A phenylalanine sits on one helix of this target, a DUF4158 domain-containing protein from Actinomycetes, offering an aromatic ring in a site otherwise rich in charged and aliphatic side chains. The designs set against it were helical minibinders of 73 residues. Every structure and binding outcome here was predicted by a model, and none was measured in an experiment.

Target sequence: MATQVFADEELERLRGFPEIGRDELFRFFTLAPADVAFVDPCRGRGPADRLGLSVALCTLPWLGFVPDNVASAPPVAVARLADQLGVDLGALRSYGKRAKTRTGDLTLVAKYLRWRLPTTLELKELDEFLLARALEHDSPTLLFRLAYEHLISARVIRPGPVTVVERVAHARAEAQRETYDRLRPRVHRAALCRAGRPVGGGSRDLDDPVAVVGRTLRAGVHCPFRAYPGGPLGGESG

Starting binder: SLLEDYRRFRRTRDPEEKRRIYEKTKRVAERLLRRLSGEDREYTRDILMALKGNLQMFYASSGLEIEFADEHL

Predicted complex (target, then binder):
Amino acid sequence: MATQVFADEELERLRGFPEIGRDELFRFFTLAPADVAFVDPCRGRGPADRLGLSVALCTLPWLGFVPDNVASAPPVAVARLADQLGVDLGALRSYGKRAKTRTGDLTLVAKYLRWRLPTTLELKELDEFLLARALEHDSPTLLFRLAYEHLISARVIRPGPVTVVERVAHARAEAQRETYDRLRPRVHRAALCRAGRPVGGGSRDLDDPVAVVGRTLRAGVHCPFRAYPGGPLGGESG
Amino acid sequence: SLLEDYRRFRRTRDPEEKRRIYEKTKRVAERLLRRLSGEDREYTRDILMALKGNLQMFYASSGLEIEFADEHL
């Protein structure tokens, strides 16, 4: 059985924008009147800043984080926002030249949407969640997707993808040890011929973790009290 | 299809090829927009506007000028 390995190229793609589907475009890149007021309070913000801030605003609930290069957002998403704001699409070219502006804008967006950076407690809760899922599934890419869905439903900004990969790997290893520990007293006698390890052959069932994350993250993000109560995989409600 | 042209546009780095893809896509989109409504029409328009804006930005970053006819989509 081949173990799925996140190469450096895959990790770098997880830091960027995936392709956006039509349903995601309409769900995440439609501004409510309050959103319009948020990005342009009292006419104090120029078109580049309004457009860039709106991209960050819509991206956070979509992906659970905002990529550093906001200008690389999907062109259809940027065009849709530019039309809604009445600004030129080309204005995005001048957005975010200073890192301080991008960091400040993420802070404003997070506060407005009631999102927060992960604390030690929330990462521990993620580890417990991942262990429970790893007892049911041995696919690292599925567990990575479930980690993202869990964080989004809790409105916690995603840590770096290396951190998530390491926590998935840890959860898988712990699940494997717990499975073997529960079986050892009963298997010790004469039944040691069976394979005792869960098989991760389903890792090819998930295409691209970045694309999968983009397709599965839309349900709880348009409501301020929108943590989806049905669990990570049931986050499709609007 | 419209989506195939959109993806090809995104992959191409030649300004003239990008322009030709946009012009083909515009003709296709204009035919579709005459009969589409609702979300289908809105999506088609989003794609065309994305191509136009991206082409403008690509030409500007390359030091090139481009003119668009007055277009009402």
């Amino acid at each position: 059985m081949a173990t799925q390995v996140f190469a450096d190229e895959e990790l770098e793609r997880l830091r960027g924008f995936p392709e956006i589907g039509r349903d995601e475009l309409f769900r995440f890149f439609t501004l409510a009147p309050a959103d319009v007021a948020f990005v342009d309070p009292c006419r104090g913000r120029g078109p580049a800043d309004r457009l860039g801030l709106s991209v960050a605003l819509c991206t956070l609930p979509w992906l659970g984080f905002v990529p550093d290069n906001v200008a690389s957002a999907p062109p259809v998403a940027v065009a849709r926002l530019a039309d809604q704001l009445g600004v030129d699409l080309g204005a995005l070219r001048s957005y975010g030249k200073r890192a301080k502006t991008r960091t400040g804008d993420l802070t404003l967006v997070a506060k407005y949407l009631r999102w927060r950076l992960p604390t030690t407690l929330e990462l521990k809760e993620l580890d417990e969640f991942l262990l429970a899922r790893a007892l049911e599934h041995d696919s690292p890419t599925l567990l990575f997707r479930l980690a993202y869905e869990h964080l989004i439903s809790a409105r916690v900004i995603r840590p770096g993808p290396v951190t998530v990969v390491e926590r998935v790997a840890h959860a898988r290893a712990e699940a494997q040890r717990e499975t073997y520990d529960r079986l050892r007293p009963r298997v010790h006698r004469a039944a040691l011929c069976r394979a005792g390890r869960p098989v991760g052959g389903g890792s090819r069932d998930l295409d691209d973790p970045v694309a999968v994350v983009g397709r599965t993250l839309r349900a709880g993000v348009h409501c301020p009290f929108r943590a989806y109560p049905g669990g990570p995989l049931g986050g499709e409600s609007g | 299809s419209l989506l195939e042209d959109y993806r090809r546009f995104r992959r191409t780095r030649d300004p003239e090829e990008k322009r030709r893809i946009y012009e083909k896509t515009k003709r296709v989109a204009e035919r579709l927009l005459r009969r589409l409504s609702g979300e289908d029409r809105e999506y088609t328009r989003d794609i065309l506007m994305a191509l136009k804006g991206n082409l403008q930005m690509f030409y500007a970053s390359s030091g090139l000028e481009i003119e668009f006819a007055d277009e009402h989509l």

That phenylalanine is the target's Phe26. In the starting model, the binder's third helix ran across it and its neighbors Arg22 and Leu25, past Arg80 and Asp83, and on over Pro75 and Val76 to Leu89 and Gly90. The binder's first helix reached the target's Glu19, Pro75 and Val76. Each trial made one swap in the template, meaning the best design so far.

## Trial 1: Glu42→Thr

The binder's Glu42, on the third helix, rested against the target's Phe26 and formed a salt bridge with Arg80. When Glu42→Thr was introduced, predicted binding was essentially unchanged, and the template stayed as it was.

Threonine kept the contact with Phe26 but, being neutral, could not keep the salt bridge. That charge pair was apparently dispensable.

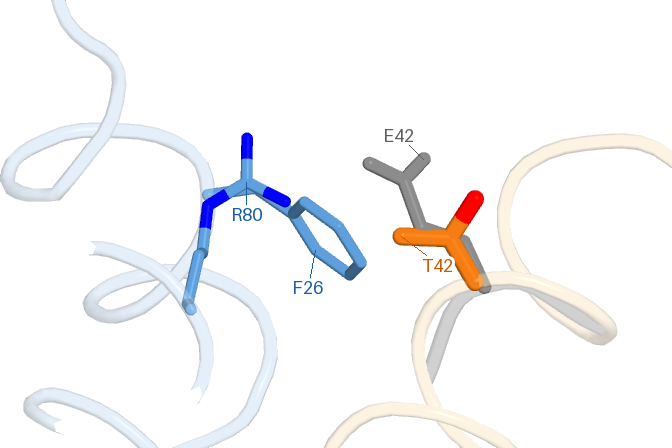
Glu42→Thr beside the target's Phe26 and Arg80, with the old side chain in gray, the new one in orange and target residues in blue. Here and below, any dashes link polar atoms that lie close in one sampled model; the text counts only contacts that most of the models share.

## Trial 2: Ile47→Val

Ile47, on the same binder helix, only grazed the target's Val76. The Ile47→Val variant was predicted to bind worse and was dropped.

Valine actually sat more firmly against Val76, but elsewhere the binder's Glu39 lost its salt bridge with the target's Arg22. Removing a methyl group may have changed how the helix was seated, at a cost the closer contact could not repay.

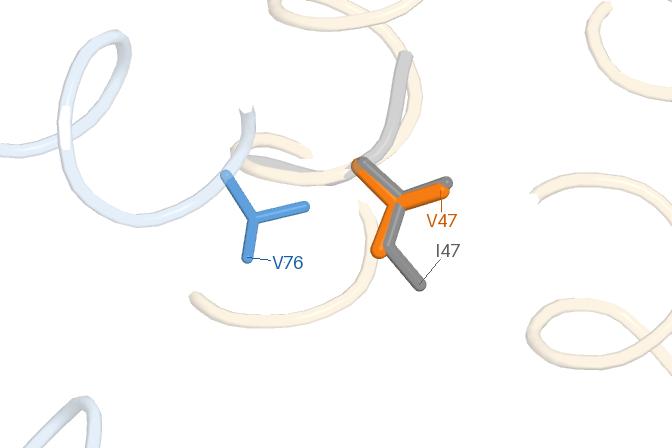
Ile47→Val next to the target's Val76.

## Trial 3: Ala50→Ile

The binder's Ala50, further along the third helix, tucked its methyl group against the target's Pro75 and Val76. Predicted binding under Ala50→Ile was severely impaired, and the swap was discarded.

The model could no longer place the binder with confidence, so there were no new contacts to read. Isoleucine suits a nonpolar patch chemically, but it branches right next to the backbone and probably needed more room than this spot offered.

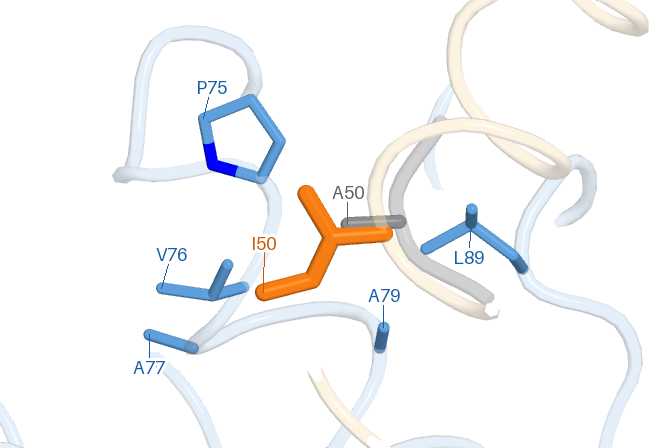
Ala50→Ile laid onto the earlier design's pose, with the target's Pro75, Val76, Ala77, Ala79 and Leu89.

## Trial 4: Arg7→Ile

Arg7, on the binder's first helix, formed a salt bridge with Glu19 in a target loop. With Arg7→Ile evaluated, the binder was expected to bind far more weakly than the template, which was retained.

No reliable arrangement of the complex emerged. Isoleucine has neither the reach nor the charge to pair with a glutamate, so the swap plausibly removed an anchor for the first helix.

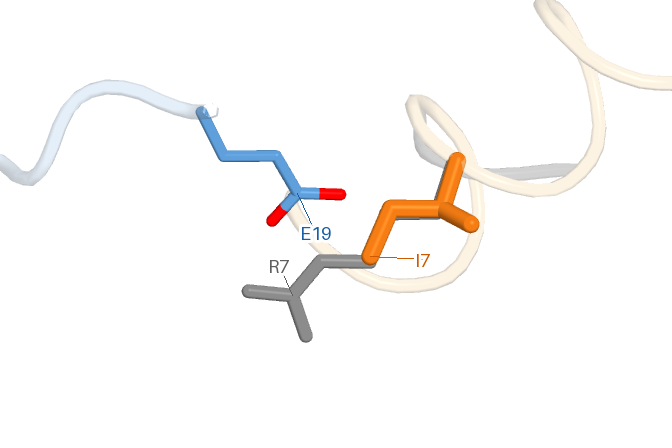
Arg7→Ile overlaid on the earlier design's pose, near the target's Glu19.

## Trial 5: Ala50→Phe

Ala50→Phe returned to the binder's small contact with the target's Pro75 and Val76. If this swap were made, the model said, the binder would bind far worse, so alanine stayed.

Again the binder found no trustworthy placement. A branched aliphatic side chain and a flat aromatic one had now fared alike, which points to size as the shared problem. Alanine likely let the helix lie close to the target.

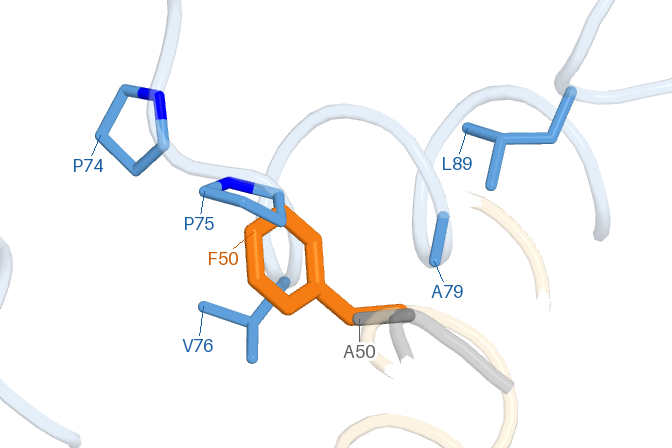
Ala50→Phe superimposed on the earlier design's pose, among the target's Pro74, Pro75, Val76, Ala79 and Leu89.

## Trial 6: Glu42→Asp

Glu42→Asp shortened the binder's acid that touched the target's Phe26 and paired with Arg80. The computed change in binding was negligible, and the template kept its glutamate.

Aspartate still met Phe26 but lost the salt bridge, presumably for lack of reach. As with threonine, giving up Arg80 seemed harmless while the contact with the ring survived.

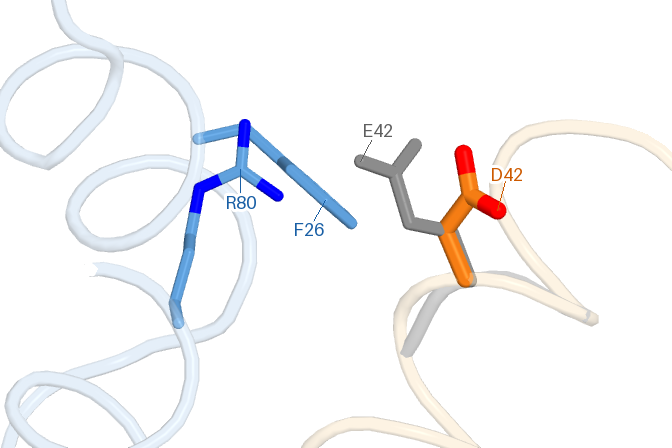
Glu42→Asp with the target's Phe26 and Arg80.

## Trial 7: Met57→Thr

Met57, toward the end of the binder's third helix, lay against the target's Leu89 and Gly90. When Met57→Thr went into the template, predicted binding was greatly weakened, and the swap was set aside.

The position of the binder became uncertain. Methionine is long and flexible enough to spread over the shallow surface a glycine leaves. Threonine is short, polar and less comfortable in a helix, and probably could not hold down this end of the interface.

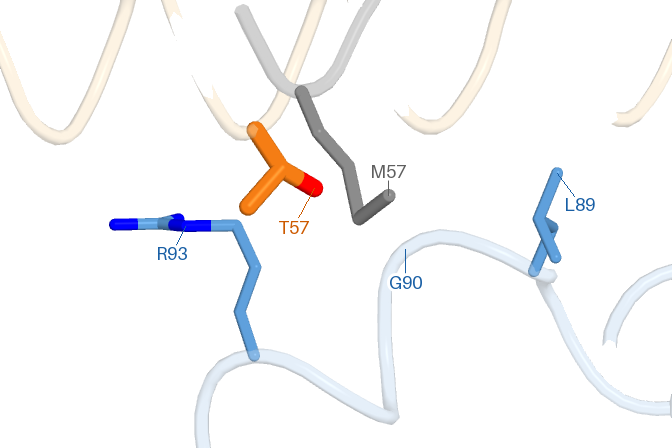
Met57→Thr by the target's Leu89, Gly90 and Arg93.

## Trial 8: Tyr43→Phe

The binder's Tyr43, on the third helix, nestled among the target's Arg22, Leu25 and Phe26. The Tyr43→Phe variant came out as a weaker binder in the prediction and was not kept.

Phenylalanine touched the same residues, although further along the helix the binder's Asn54 lost contact with the target's Pro75. The missing hydroxyl may have helped orient the ring or suited the polar surroundings, but the contacts did not settle the reason.

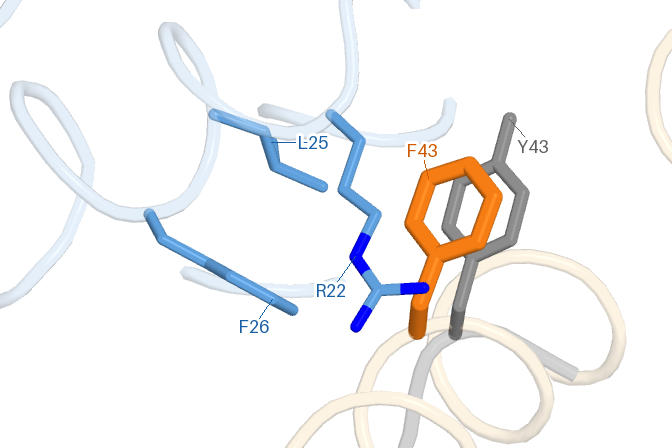
Tyr43→Phe against the target's Arg22, Leu25 and Phe26.

## Trial 9: Leu64→Met

Leu64 sat in a binder loop beyond the third helix and had no lasting contact with the target. Predicted binding under Leu64→Met was improved, and this variant became the template.

Methionine made no consistent target contact either, so the interface did not explain the gain. An indirect effect on the binder's own packing is one possibility.

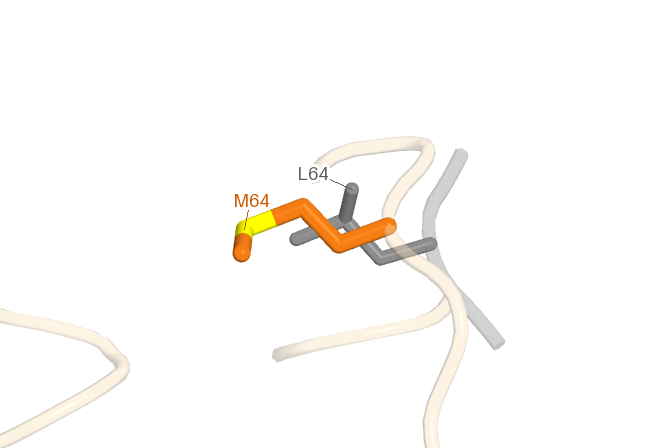
Leu64→Met, with no target residue close enough to be drawn.

## Trial 10: Gly63→Arg

Next door in the same loop, the binder's Gly63 also stayed clear of the target. Evaluated with Gly63→Arg, the binder was modelled as binding more weakly than the new template, so glycine remained.

Arginine found no regular partner on the target, and the salt bridge between the binder's Arg7 and the target's Glu19 disappeared. Glycine allows backbone angles that other residues resist, so replacing it may have strained the loop and disturbed the fold.

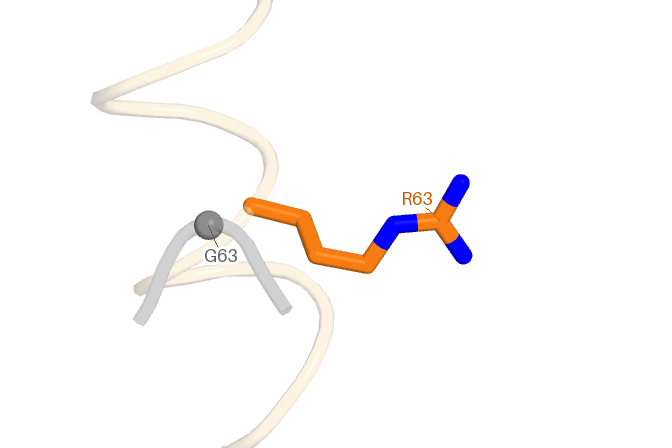
Gly63→Arg, too far from the target for any of its residues to appear.

## Trial 11: Glu42→Arg

Glu42→Arg reversed the charge of the binder residue that met the target's Phe26 and Arg80. With this swap made, the binder was expected to bind far worse, and it went no further.

Arginine only brushed Phe26. The binder's Asp46 picked up a contact with the target's Leu25, but Tyr6 lost both its contact with Pro75 and its hydrogen bond to the Val76 backbone, and Asn54 also left Pro75. Since threonine and aspartate had managed without the salt bridge, the likelier trouble was a long, positive side chain near the target's Arg80, unsettling the wider interface.

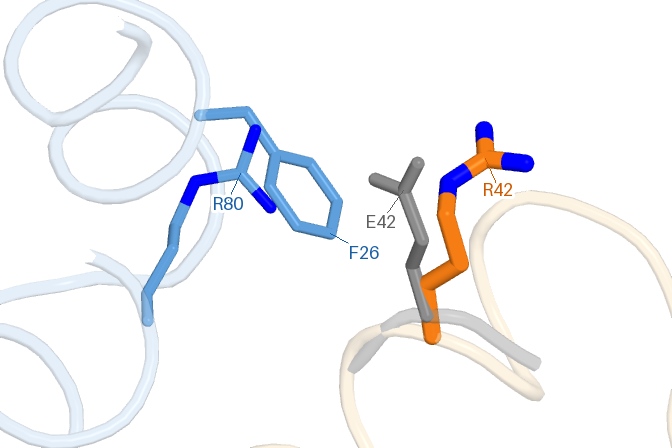
Glu42→Arg near the target's Phe26 and Arg80.

## Trial 12: Ile47→Val

Ile47→Val was tried again, now on the template carrying Met64, where the binder's Ile47 still only skimmed the target's Val76. The predicted change in binding was a large decrease, and isoleucine was retained.

This time valine made just the same faint contact, leaving no explanation at the interface. Two losses on two templates suggest that isoleucine mattered for something else, perhaps supporting the binder's fold.

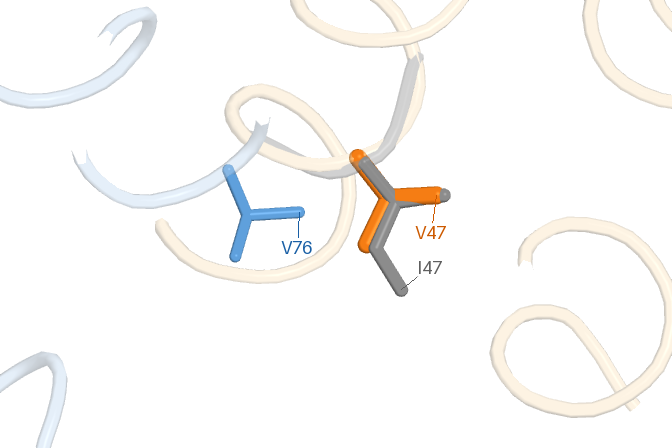
Ile47→Val in the Met64 template, beside the target's Val76.

## Trial 13: Asp46→Leu

Asp46, in the middle of the binder's third helix, leaned against the target's Arg80 and formed a salt bridge with it. When Asp46→Leu was introduced, predicted binding improved, and the swap joined Met64 in the template.

Leucine gave up the charge pair but stayed against Arg80 and added contacts with Phe26 and Ala79. Elsewhere, the binder's Arg7 settled against the target's Glu19 and Glu39 against Arg22, although Glu42 came close to the similarly charged Asp83. An aromatic ring, a methyl group and the hydrocarbon stem of an arginine make a largely nonpolar niche, which probably suited leucine better than a carboxylate.

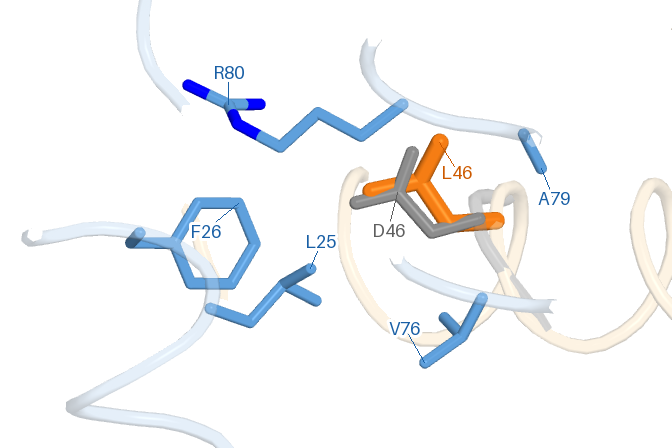
Asp46→Leu amid the target's Leu25, Phe26, Val76, Ala79 and Arg80.

## Trial 14: Leu55→Pro

Leu55, late in the binder's third helix, made no sustained contact with the target. The Leu55→Pro variant bound worse in the model and was dropped.

Proline lightly touched the target's Arg93, and the binder shifted. Its Tyr6 lost the hydrogen bond to the Val76 backbone, Asn54 left Pro75, and Met57 left Leu89. Proline cannot donate a helical hydrogen bond, so it likely distorted the stretch carrying Asn54 and Met57.

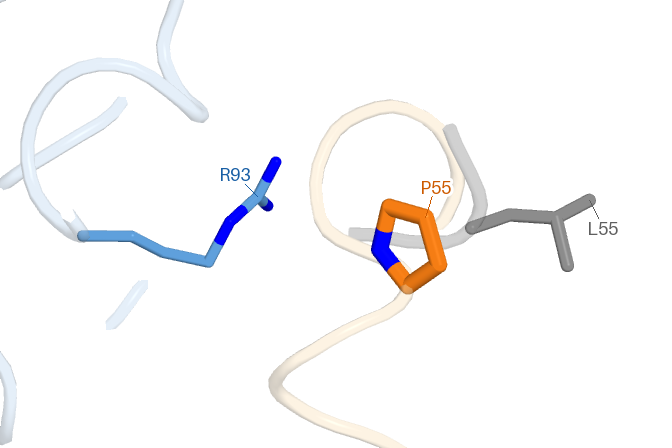
Leu55→Pro near the target's Arg93.

## Trial 15: Arg45→Tyr

The binder's Arg45, on the third helix, formed a salt bridge with the target's Asp83. Predicted binding under Arg45→Tyr was preserved, but without a gain the template was unchanged.

Tyrosine made only glancing contact with Asp83, and the binder's Met49 no longer rested on that residue. The binder's Glu42, however, was no longer close to it either. Relief of that repulsion may have offset the lost contacts.

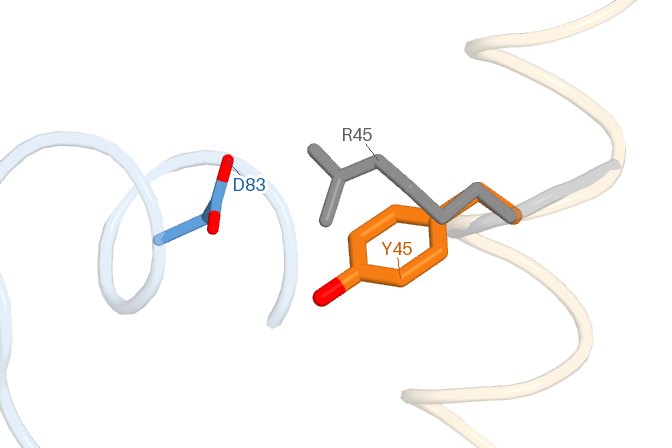
Arg45→Tyr next to the target's Asp83.

## What this target wants

The best design carried Leu64→Met and Asp46→Leu. It had a confidently modelled interface and was predicted to bind far better than the starting binder.

Final binder: SLLEDYRRFRRTRDPEEKRRIYEKTKRVAERLLRRLSGEDREYTRLILMALKGNLQMFYASSGMEIEFADEHL

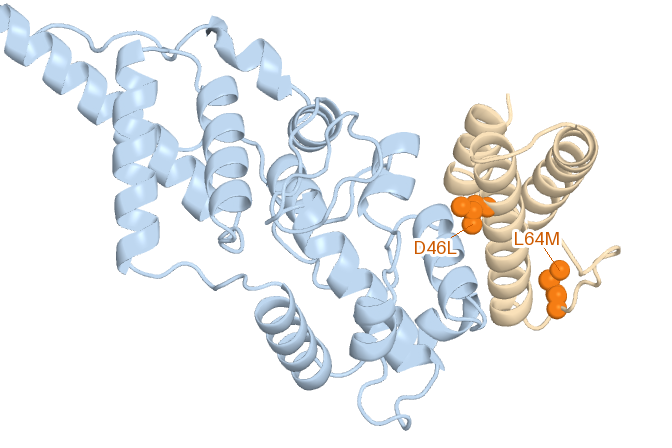
The whole final complex, with the target in pale blue, the binder in pale orange and the side chains that differ from the start as orange spheres.

The predictions favor a helix laid closely across the site, with nonpolar side chains sized to each patch. On the binder, that means leucine at 46 between the target's Phe26, Ala79 and Arg80, and tyrosine at 43 against Arg22, Leu25 and Phe26. It also means a small alanine at 50 over Pro75 and Val76, and a long methionine at 57 over Leu89, Gly90 and Arg93. The binder's Tyr6, Arg10 and Asn54 also met Pro75, though they were never varied.

Salt bridges were not equally valuable in the models. The binder's Arg7 appears to need its charge or reach for the target's Glu19, while the bridges to Arg80 and Asp83 could each be given up. Those from the binder's Glu39 and Asp40 to Arg22 were not tested directly.

The predictions argue against bulk at binder position 50, arginine at 42 and proline within the third helix. They also favor keeping Ile47, Gly63 and Met64, which mattered despite having little or no contact with the target.